User: Which surface of the Caulobacter MmcQ/YjbR family DNA-binding protein does this antibody Fv cover?

Target: MTPEAFRKLVLSFPRAREREVLGTREYRVRDRAFATWGWPQDGWITVKVPASEQEAFIRRYAACQSIPGRPGVMRLYLADVEENDIRPVVDAAWKLAVALD

Starting Fv: VH: EVQLQESGPSLVKPSQTLSLTCSVTGDSITSGRWSWIRKFPGNKLEYMGYIKYDGKTSYHPSLKSRISITRDTSKNQYYLQLNSVTTEDTATYYCARDLLAYWGQGTSVTVSS VL: DIVLTQSPATLSVTPGDSVSLSCRASQSIQDVLHWYQQKSHESPRLLIKYGSSLFSGIPSRFSGSGSGTDFTLSINSVETEDFGMYFCQQQYSKPFTFGGGTKLEIK

Here is the predicted structure of the unmutated complex.
């Protein structure tokens, strides 16, 4: 999927906002980041889901990778994912960010 | 668990159209990316193309004039058509999903008069 | 087109040996490089994704390293079930391409 389609998808979630940080784009709700574009480099995204759900997503979607030392954070090469596959992952990340008060 | 199964003729005459079916169980083809790959004699693999969840396709440039990938979402099947085949199209054909994490068993197709 | 060159073409080993298989890309592909195993009369199976990420259900004796143009698949203590063909594949740039393969065979 394209970077513009990813941006549109993430910003479709209630109160999601984009912030540019050190050449990356960070997607936040209530000051909690749940997704990024551009880390570790262009073409990559990260999504932060509950650590308890991470392994199920990795088994379900071959494009998901864990990041050592960052529980719940997955990275994906955006060109390898489709909107209908990534939407449940983004939804889980958004729900986590909303629920952490 | 996602399972893919190829079906179609094992012998096709030159100049005819090769038509193959991939039957998918355990997940819906209305998500992800669904591919056709072939393996020539001599262990050479070629990524032929894919169809996405939204019906859009991408084809290998060398095949673009002859290839068509289509689907029937009600049957959870997607299809390969390769027109005007030659003996050089003799291969084992695989259907696969996503990063090629799930493959069908493969179907051997010989193009011969 | 991005050419992936695998070496050696054939590697003859005894069970218990540790081995490394090479895949070199004609240009940088970041780490968008995947490794597959194919045994006789079987379909390919994904071993390593994105250069170094072990796929679910693959034994930990398999590992991958490298980025850019030079990639290595390592098998620590080869088992009899490991003999077969190994392919690398890039999905960085279309058309997506495979390497020519390395045959791992019993000595």
């Amino acid at each position: 999927m394209t970077p513009e389609a990813f941006r549109k998808l993430v910003l479709s979630f209630p109160r999601a906002r984009e912030r540019e940080v050190l050449g990356t784009r960070e997607y936040r709700v209530r000051d909690r980041a749940f997704a990024t574009w551009g880390w570790p480099q262009d073409g990559w995204i990260t999504v932060k889901v509950p650590a308890s759900e991470q392994e199920a997503f990795i088994r379900r979607y071959a494009a998901c990778q864990s990041i050592p030392g960052r529980p719940g954070v997955m990275r994906l090469y955006l060109a390898d994912v489709e909107e209908n596959d990534i939407r449940p992952v983004v939804d889980a990340a958004w729900k986590l960010a909303v629920a952490l008060d | 668990e996602v399972q893919l199964q190829e079906s179609g003729p094992s012998l096709v005459k030159p100049s005819q159209t090769l038509s193959l079916t991939c039957s998918v169980t355990g997940d819906s083809i209305t998500s992800g990316r669904w591919s056709w790959i072939r393996k020539f004699p001599g262990n050479k693999l070629e990524y032929m193309g894919y169809i996405k969840y939204d019906g859009k396709t991408s084809y290998h440039p060398s095949l673009k004039s002859r290839i068509s990938i289509t689907r029937d979402t009600s049957k959870n099947q997607y299809y390969l058509q390769l027109n005007s085949v030659t003996t050089e199209d003799t291969a084992t054909y695989y259907c696969a999903r996503d990063l090629l994490a799930y493959w069908g068993q493969g179907t051997s197709v010989t193009v011969s008069s | 087109d991005i050419v992936l060159t695998q070496s050696p073409a054939t590697l003859s080993v005894t069970p218990g040996d540790s081995v490394s298989l090479s895949c070199r890309a004609s240009q940088s592909i970041q780490d968008v490089l995947h490794w597959y195993q194919q045994k006789s009369h079987e379909s390919p199976r994904l071993l390593i994704k994105y250069g170094s990420s072990l796929f679910s259900g693959i034994p930990s004796r398999f590992s991958g390293s490298g980025s850019g143009t030079d990639f290595t698949l390592s098998i620590n203590s080869v088992e009899t079930e490991d003999f077969g063909m190994y392919f690398c594949q890039q999905q960085y740039s279309k058309p997506f391409t495979f390497g020519g393969g390395t045959k791992l065979e019993i000595k």

Expert: It covers a strand face bearing W44, R75 and Y77, the loop from A62 to Q65, and an acidic stretch containing D80, E82 and D85. Numbering runs sequentially along each chain, and residues without a heavy-chain or light-chain label are the target's. Nothing here is synthesized or tested; structures and binding effects alike are computed.

User: True or false: light-chain D31Q/K49W weakens predicted binding.

Expert: True, drastically, and no reliable pose emerges. Light-chain D31 originally forms a salt bridge with R75, while light-chain K49 hydrogen-bonds to the backbone of A62 and C64. Both charges disappear together, so neither can be singled out.

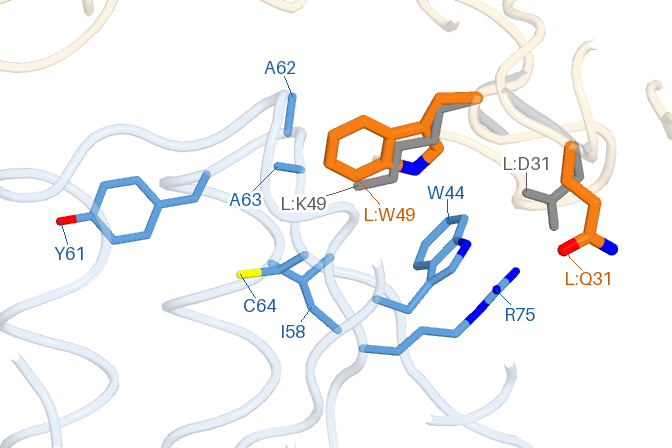
Light-chain D31Q/K49W overlaid on the starting pose near W44, A62, C64 and R75, with old side chains gray, new ones orange and target residues blue. Dashes in these pictures mark polar contacts in a single prediction; the description keeps to bonds found in a majority of the models.

User: Does heavy-chain L99R sacrifice binding strength?

Expert: Yes, the predicted loss is large, leaving no dependable pose. This CDR-H3 leucine rests against A62, A63 and D80. Despite the nearby acid, a long, charged arginine probably fits poorly beside the alanines.

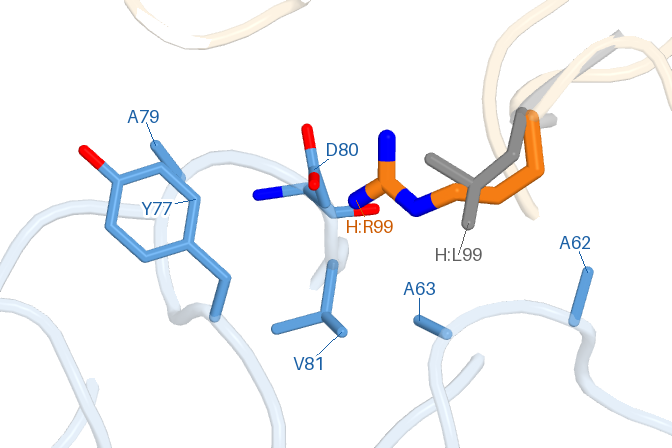
Heavy-chain L99R overlaid on the starting pose near A62, A63 and D80.

User: Can you tell me whether light-chain D31N improves or worsens binding?

Expert: Neither; it looks neutral in the prediction, and the starting design stays. This CDR-L1 position keeps touching W44 but loses its R75 salt bridge, suggesting that the charge pair is dispensable here.

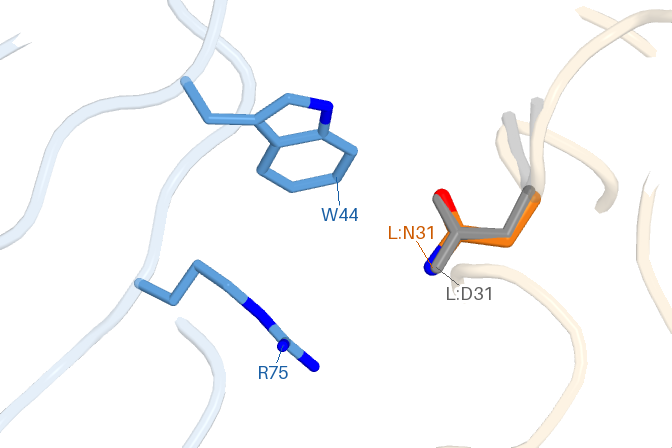
Light-chain D31N with W44 and R75.

User: True or false: light-chain D31E/Q91T makes a weaker binder.

Expert: False, it is predicted to be stronger and becomes the current lead. Glutamate keeps the W44 contact and R75 salt bridge, while threonine in CDR-L3 inherits glutamine's hydrogen bond to D80. Light-chain Y50 also settles against D80. The credit belongs to the pair.

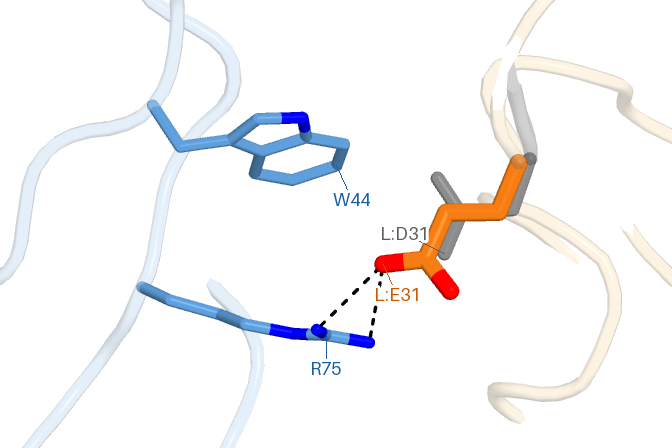
Light-chain D31E with W44 and R75.

User: Does light-chain S53Y cost binding strength?

Expert: Yes, predicted strength falls, so the lead stands. Tyrosine keeps this CDR-L2 serine's Q65 contact and adds a hydrogen bond to R75, but light-chain Y50 loses its packing against D80. The larger ring may disturb its neighbor.

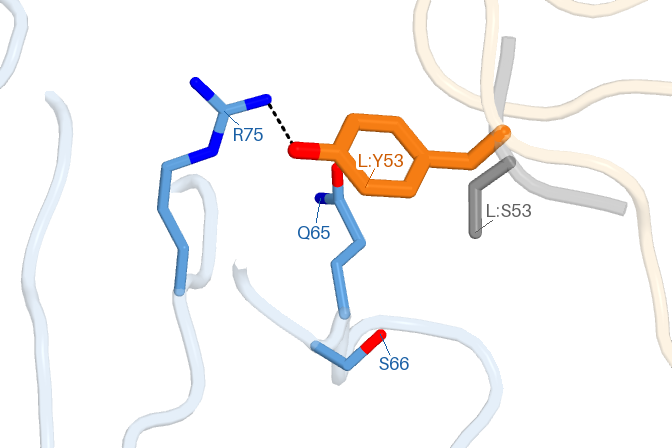
Light-chain S53Y with Q65, S66 and R75.

User: Does heavy-chain K52G improve or worsen binding?

Expert: Neither, by prediction, and it is not adopted. Removing this CDR-H2 lysine erases a salt bridge with E82, while heavy-chain Y53 gains contact with E83. Heavy-chain R33 also pairs with E82, perhaps making the lysine redundant.

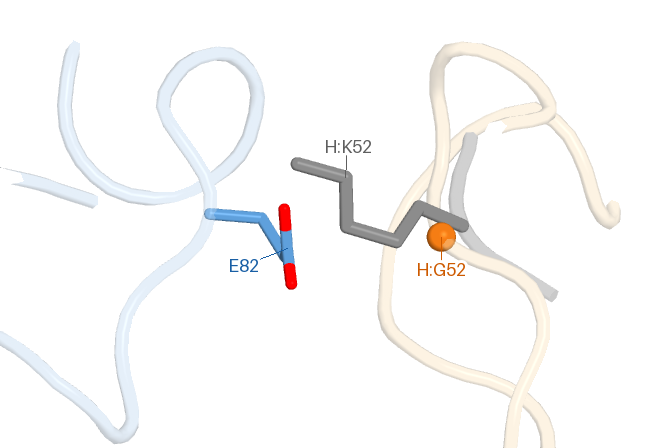
Heavy-chain K52G with E82.

User: True or false: light-chain T91S weakens binding.

Expert: False; predicted binding barely shifts, and threonine stays. Both hydroxyl side chains can hydrogen-bond to D80, and that bond survives, so threonine's methyl group seems to matter little.

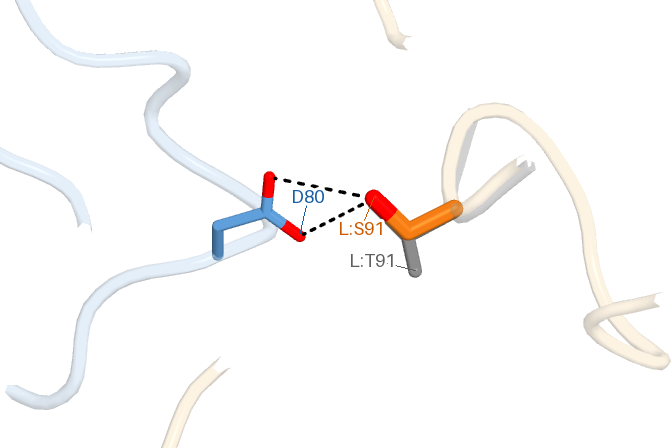
Light-chain T91S with D80.

User: Does light-chain S53R/Y92M sacrifice strength?

Expert: Yes, the prediction is far worse, with no trustworthy placement. In the current lead, the serine touches Q65 and the CDR-L3 tyrosine lies against Y77. Added bulk near Q65, the lost aromatic ring, or both could be responsible.

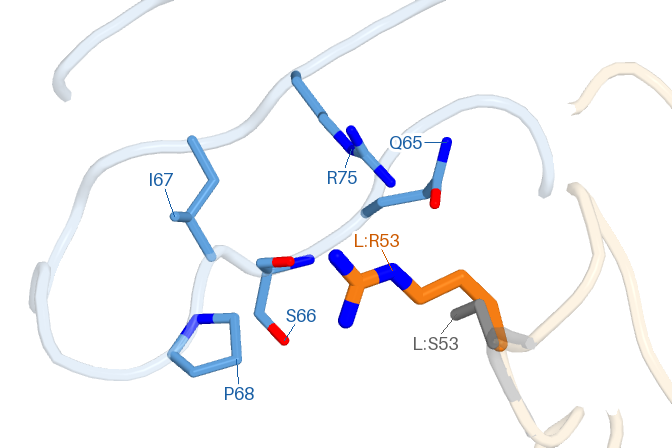
Light-chain S53R overlaid on the lead's pose near Q65 and R75.

User: Do heavy-chain Y102W and light-chain E31W together improve or worsen binding?

Expert: They worsen predicted binding and are dropped. The heavy-chain position trades a faint R59 contact for A62. The light-chain tryptophan touches P40, Q41 and W44 but gives up the R75 salt bridge. Light-chain Y50 loses its D80 packing and light-chain S53 leaves Q65, so the bulkier rings may shift the fit.

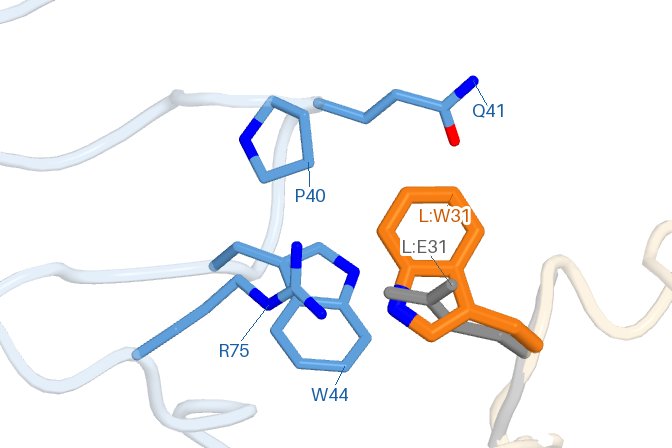
Light-chain E31W with P40, Q41, W44 and R75.

User: True or false: heavy-chain G32N/R33N makes a weaker binder.

Expert: True, much weaker in the model, which finds no convincing pose. In the lead's CDR-H1, the glycine backbone bonds to D85, and the arginine bonds to the A79 backbone and pairs with E82. Asparagine lacks both glycine's flexibility and arginine's charge; either loss could matter.

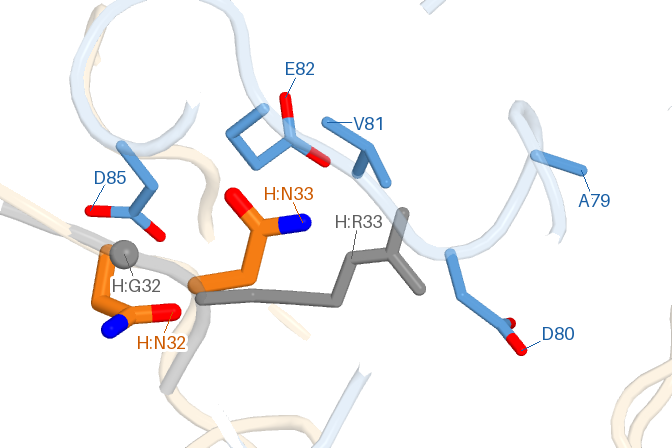
Heavy-chain G32N/R33N overlaid on the lead's pose near A79, E82 and D85.

User: Does light-chain T91H sacrifice binding strength?

Expert: No, predicted strength improves, making this mutant the current lead. Histidine keeps the D80 hydrogen bond, and heavy-chain R33 gains packing against D80 as light-chain Y50 loses it. The ring may fill this spot better than threonine.

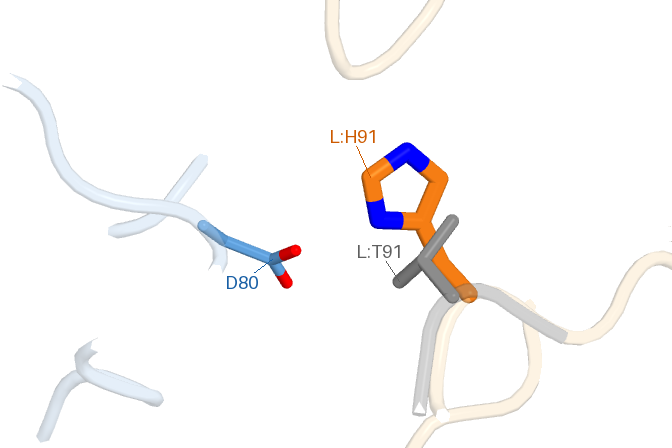
Light-chain T91H with D80.

User: Can you tell me whether light-chain S56Q/H91N improves or worsens binding?

Expert: Neither; it is computed to be neutral, so histidine stays. Glutamine in CDR-L2 firms up a marginal R59 contact. Asparagine loses the D80 hydrogen bond, only grazing D80 and Y77, and light-chain Y92 comes away from Y77. Gain and loss may cancel.

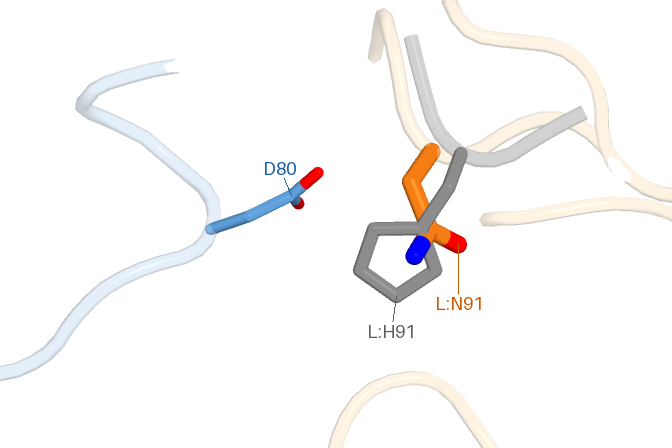
Light-chain H91N with D80.

User: True or false: light-chain V32Y/S53N weakens binding.

Expert: True, severely by prediction, and the pose becomes uncertain. The lead's CDR-L1 valine nestles against W44 and Y77, and its serine touches Q65. Tyrosine might crowd those aromatic rings, but asparagine may contribute too.

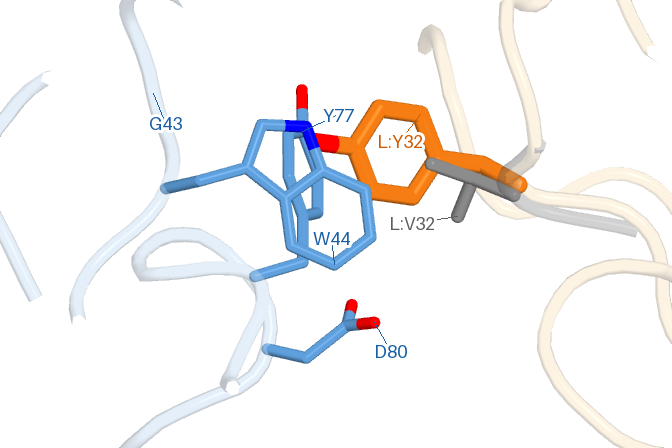
Light-chain V32Y overlaid on the lead's pose near W44 and Y77.

User: Does heavy-chain K52G/L99I cost binding strength?

Expert: No, predicted strength rises, and this becomes the current lead. Glycine again gives up the E82 salt bridge as heavy-chain Y53 reaches E83. Isoleucine keeps A62 and D80 but releases A63. Heavy-chain K52G alone is neutral in an earlier lead, hinting that isoleucine's branched shape helps, though it never appears alone.

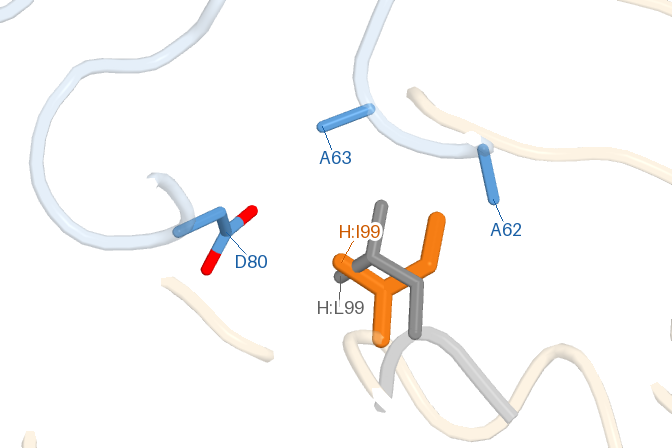
Heavy-chain L99I with A62, A63 and D80.

User: Does light-chain H91T improve or worsen binding?

Expert: It worsens predicted binding, so histidine remains. Both residues hydrogen-bond to D80, so the contacts don't explain the gap, but the preference for histidine now holds in both directions.

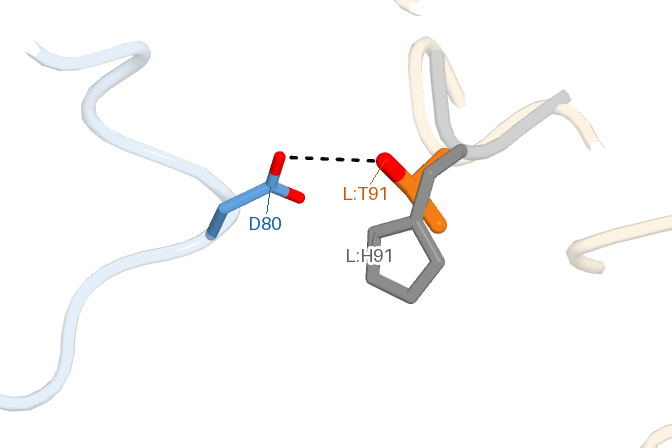
Light-chain H91T with D80.

User: True or false: heavy-chain R33F/Y102V makes a weaker binder.

Expert: True, the computed drop is large, without a credible pose. Phenylalanine cannot supply arginine's E82 salt bridge or side-chain hydrogen bonding. The tyrosine only brushes R59, so arginine is the likelier loss, although the two are not separated.

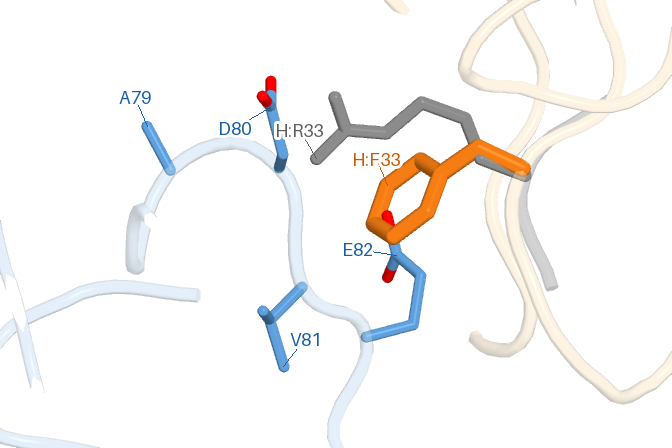
Heavy-chain R33F overlaid on the lead's pose near A79, D80 and E82.

User: Does heavy-chain Y53S sacrifice strength?

Expert: No, predicted binding strengthens, and it takes the lead. The CDR-H2 tyrosine lies across E82, E83 and N84. Serine lets go of E83, keeps the other two and adds hydrogen bonds to E82 from both backbone and side chain. A small donor seems to suit this acidic edge.

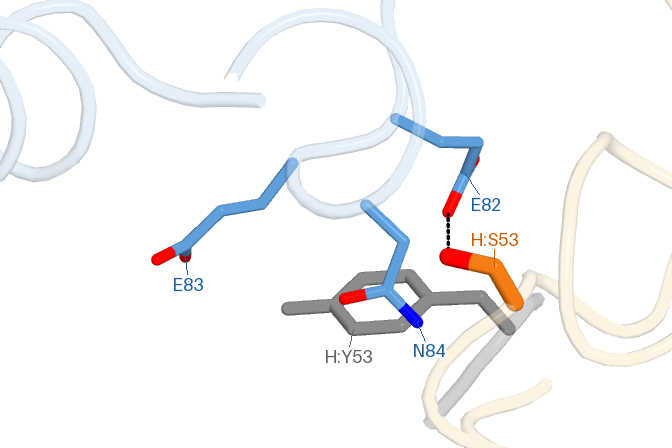
Heavy-chain Y53S with E82, E83 and N84.

User: Which design is best overall?

Expert: That last mutant, carrying heavy-chain K52G/Y53S/L99I and light-chain D31E/Q91H. Its predicted binding is far better than the starting design's, and its interface is modelled with confidence.

Final Fv: VH: EVQLQESGPSLVKPSQTLSLTCSVTGDSITSGRWSWIRKFPGNKLEYMGYIGSDGKTSYHPSLKSRISITRDTSKNQYYLQLNSVTTEDTATYYCARDILAYWGQGTSVTVSS VL: DIVLTQSPATLSVTPGDSVSLSCRASQSIQEVLHWYQQKSHESPRLLIKYGSSLFSGIPSRFSGSGSGTDFTLSINSVETEDFGMYFCQQHYSKPFTFGGGTKLEIK

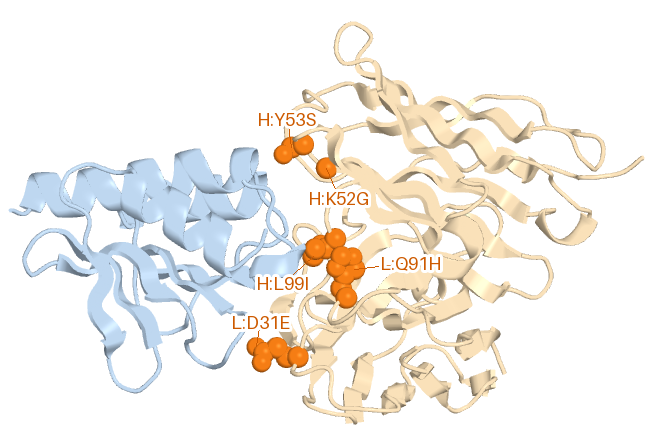
The final complex, with the target pale blue, the binder pale orange and side chains that differ from the start as orange spheres.

User: What does this target want from a binder?

Expert: The predictions favor hydrogen-bond donors along the acidic stretch: heavy-chain R33 and S53 at E82, the heavy-chain G32 backbone at D85, and light-chain H91 at D80. They favor a hydrophobic side chain, such as heavy-chain I99, beside A62. The best design also keeps light-chain V32, Y50 and Y92 against Y77, light-chain E31 by W44 and R75, and light-chain K49 bonded to the target's loop backbone.

Salt bridges are not equally valuable: those from light-chain 31 and heavy-chain 52 can each go with little predicted cost. The predictions disfavor arginine at heavy-chain 99 and tyrosine at light-chain 53. On evidence from paired substitutions only, they also warn against replacing heavy-chain R33 or light-chain K49, and against large rings at light-chain 31 and 32.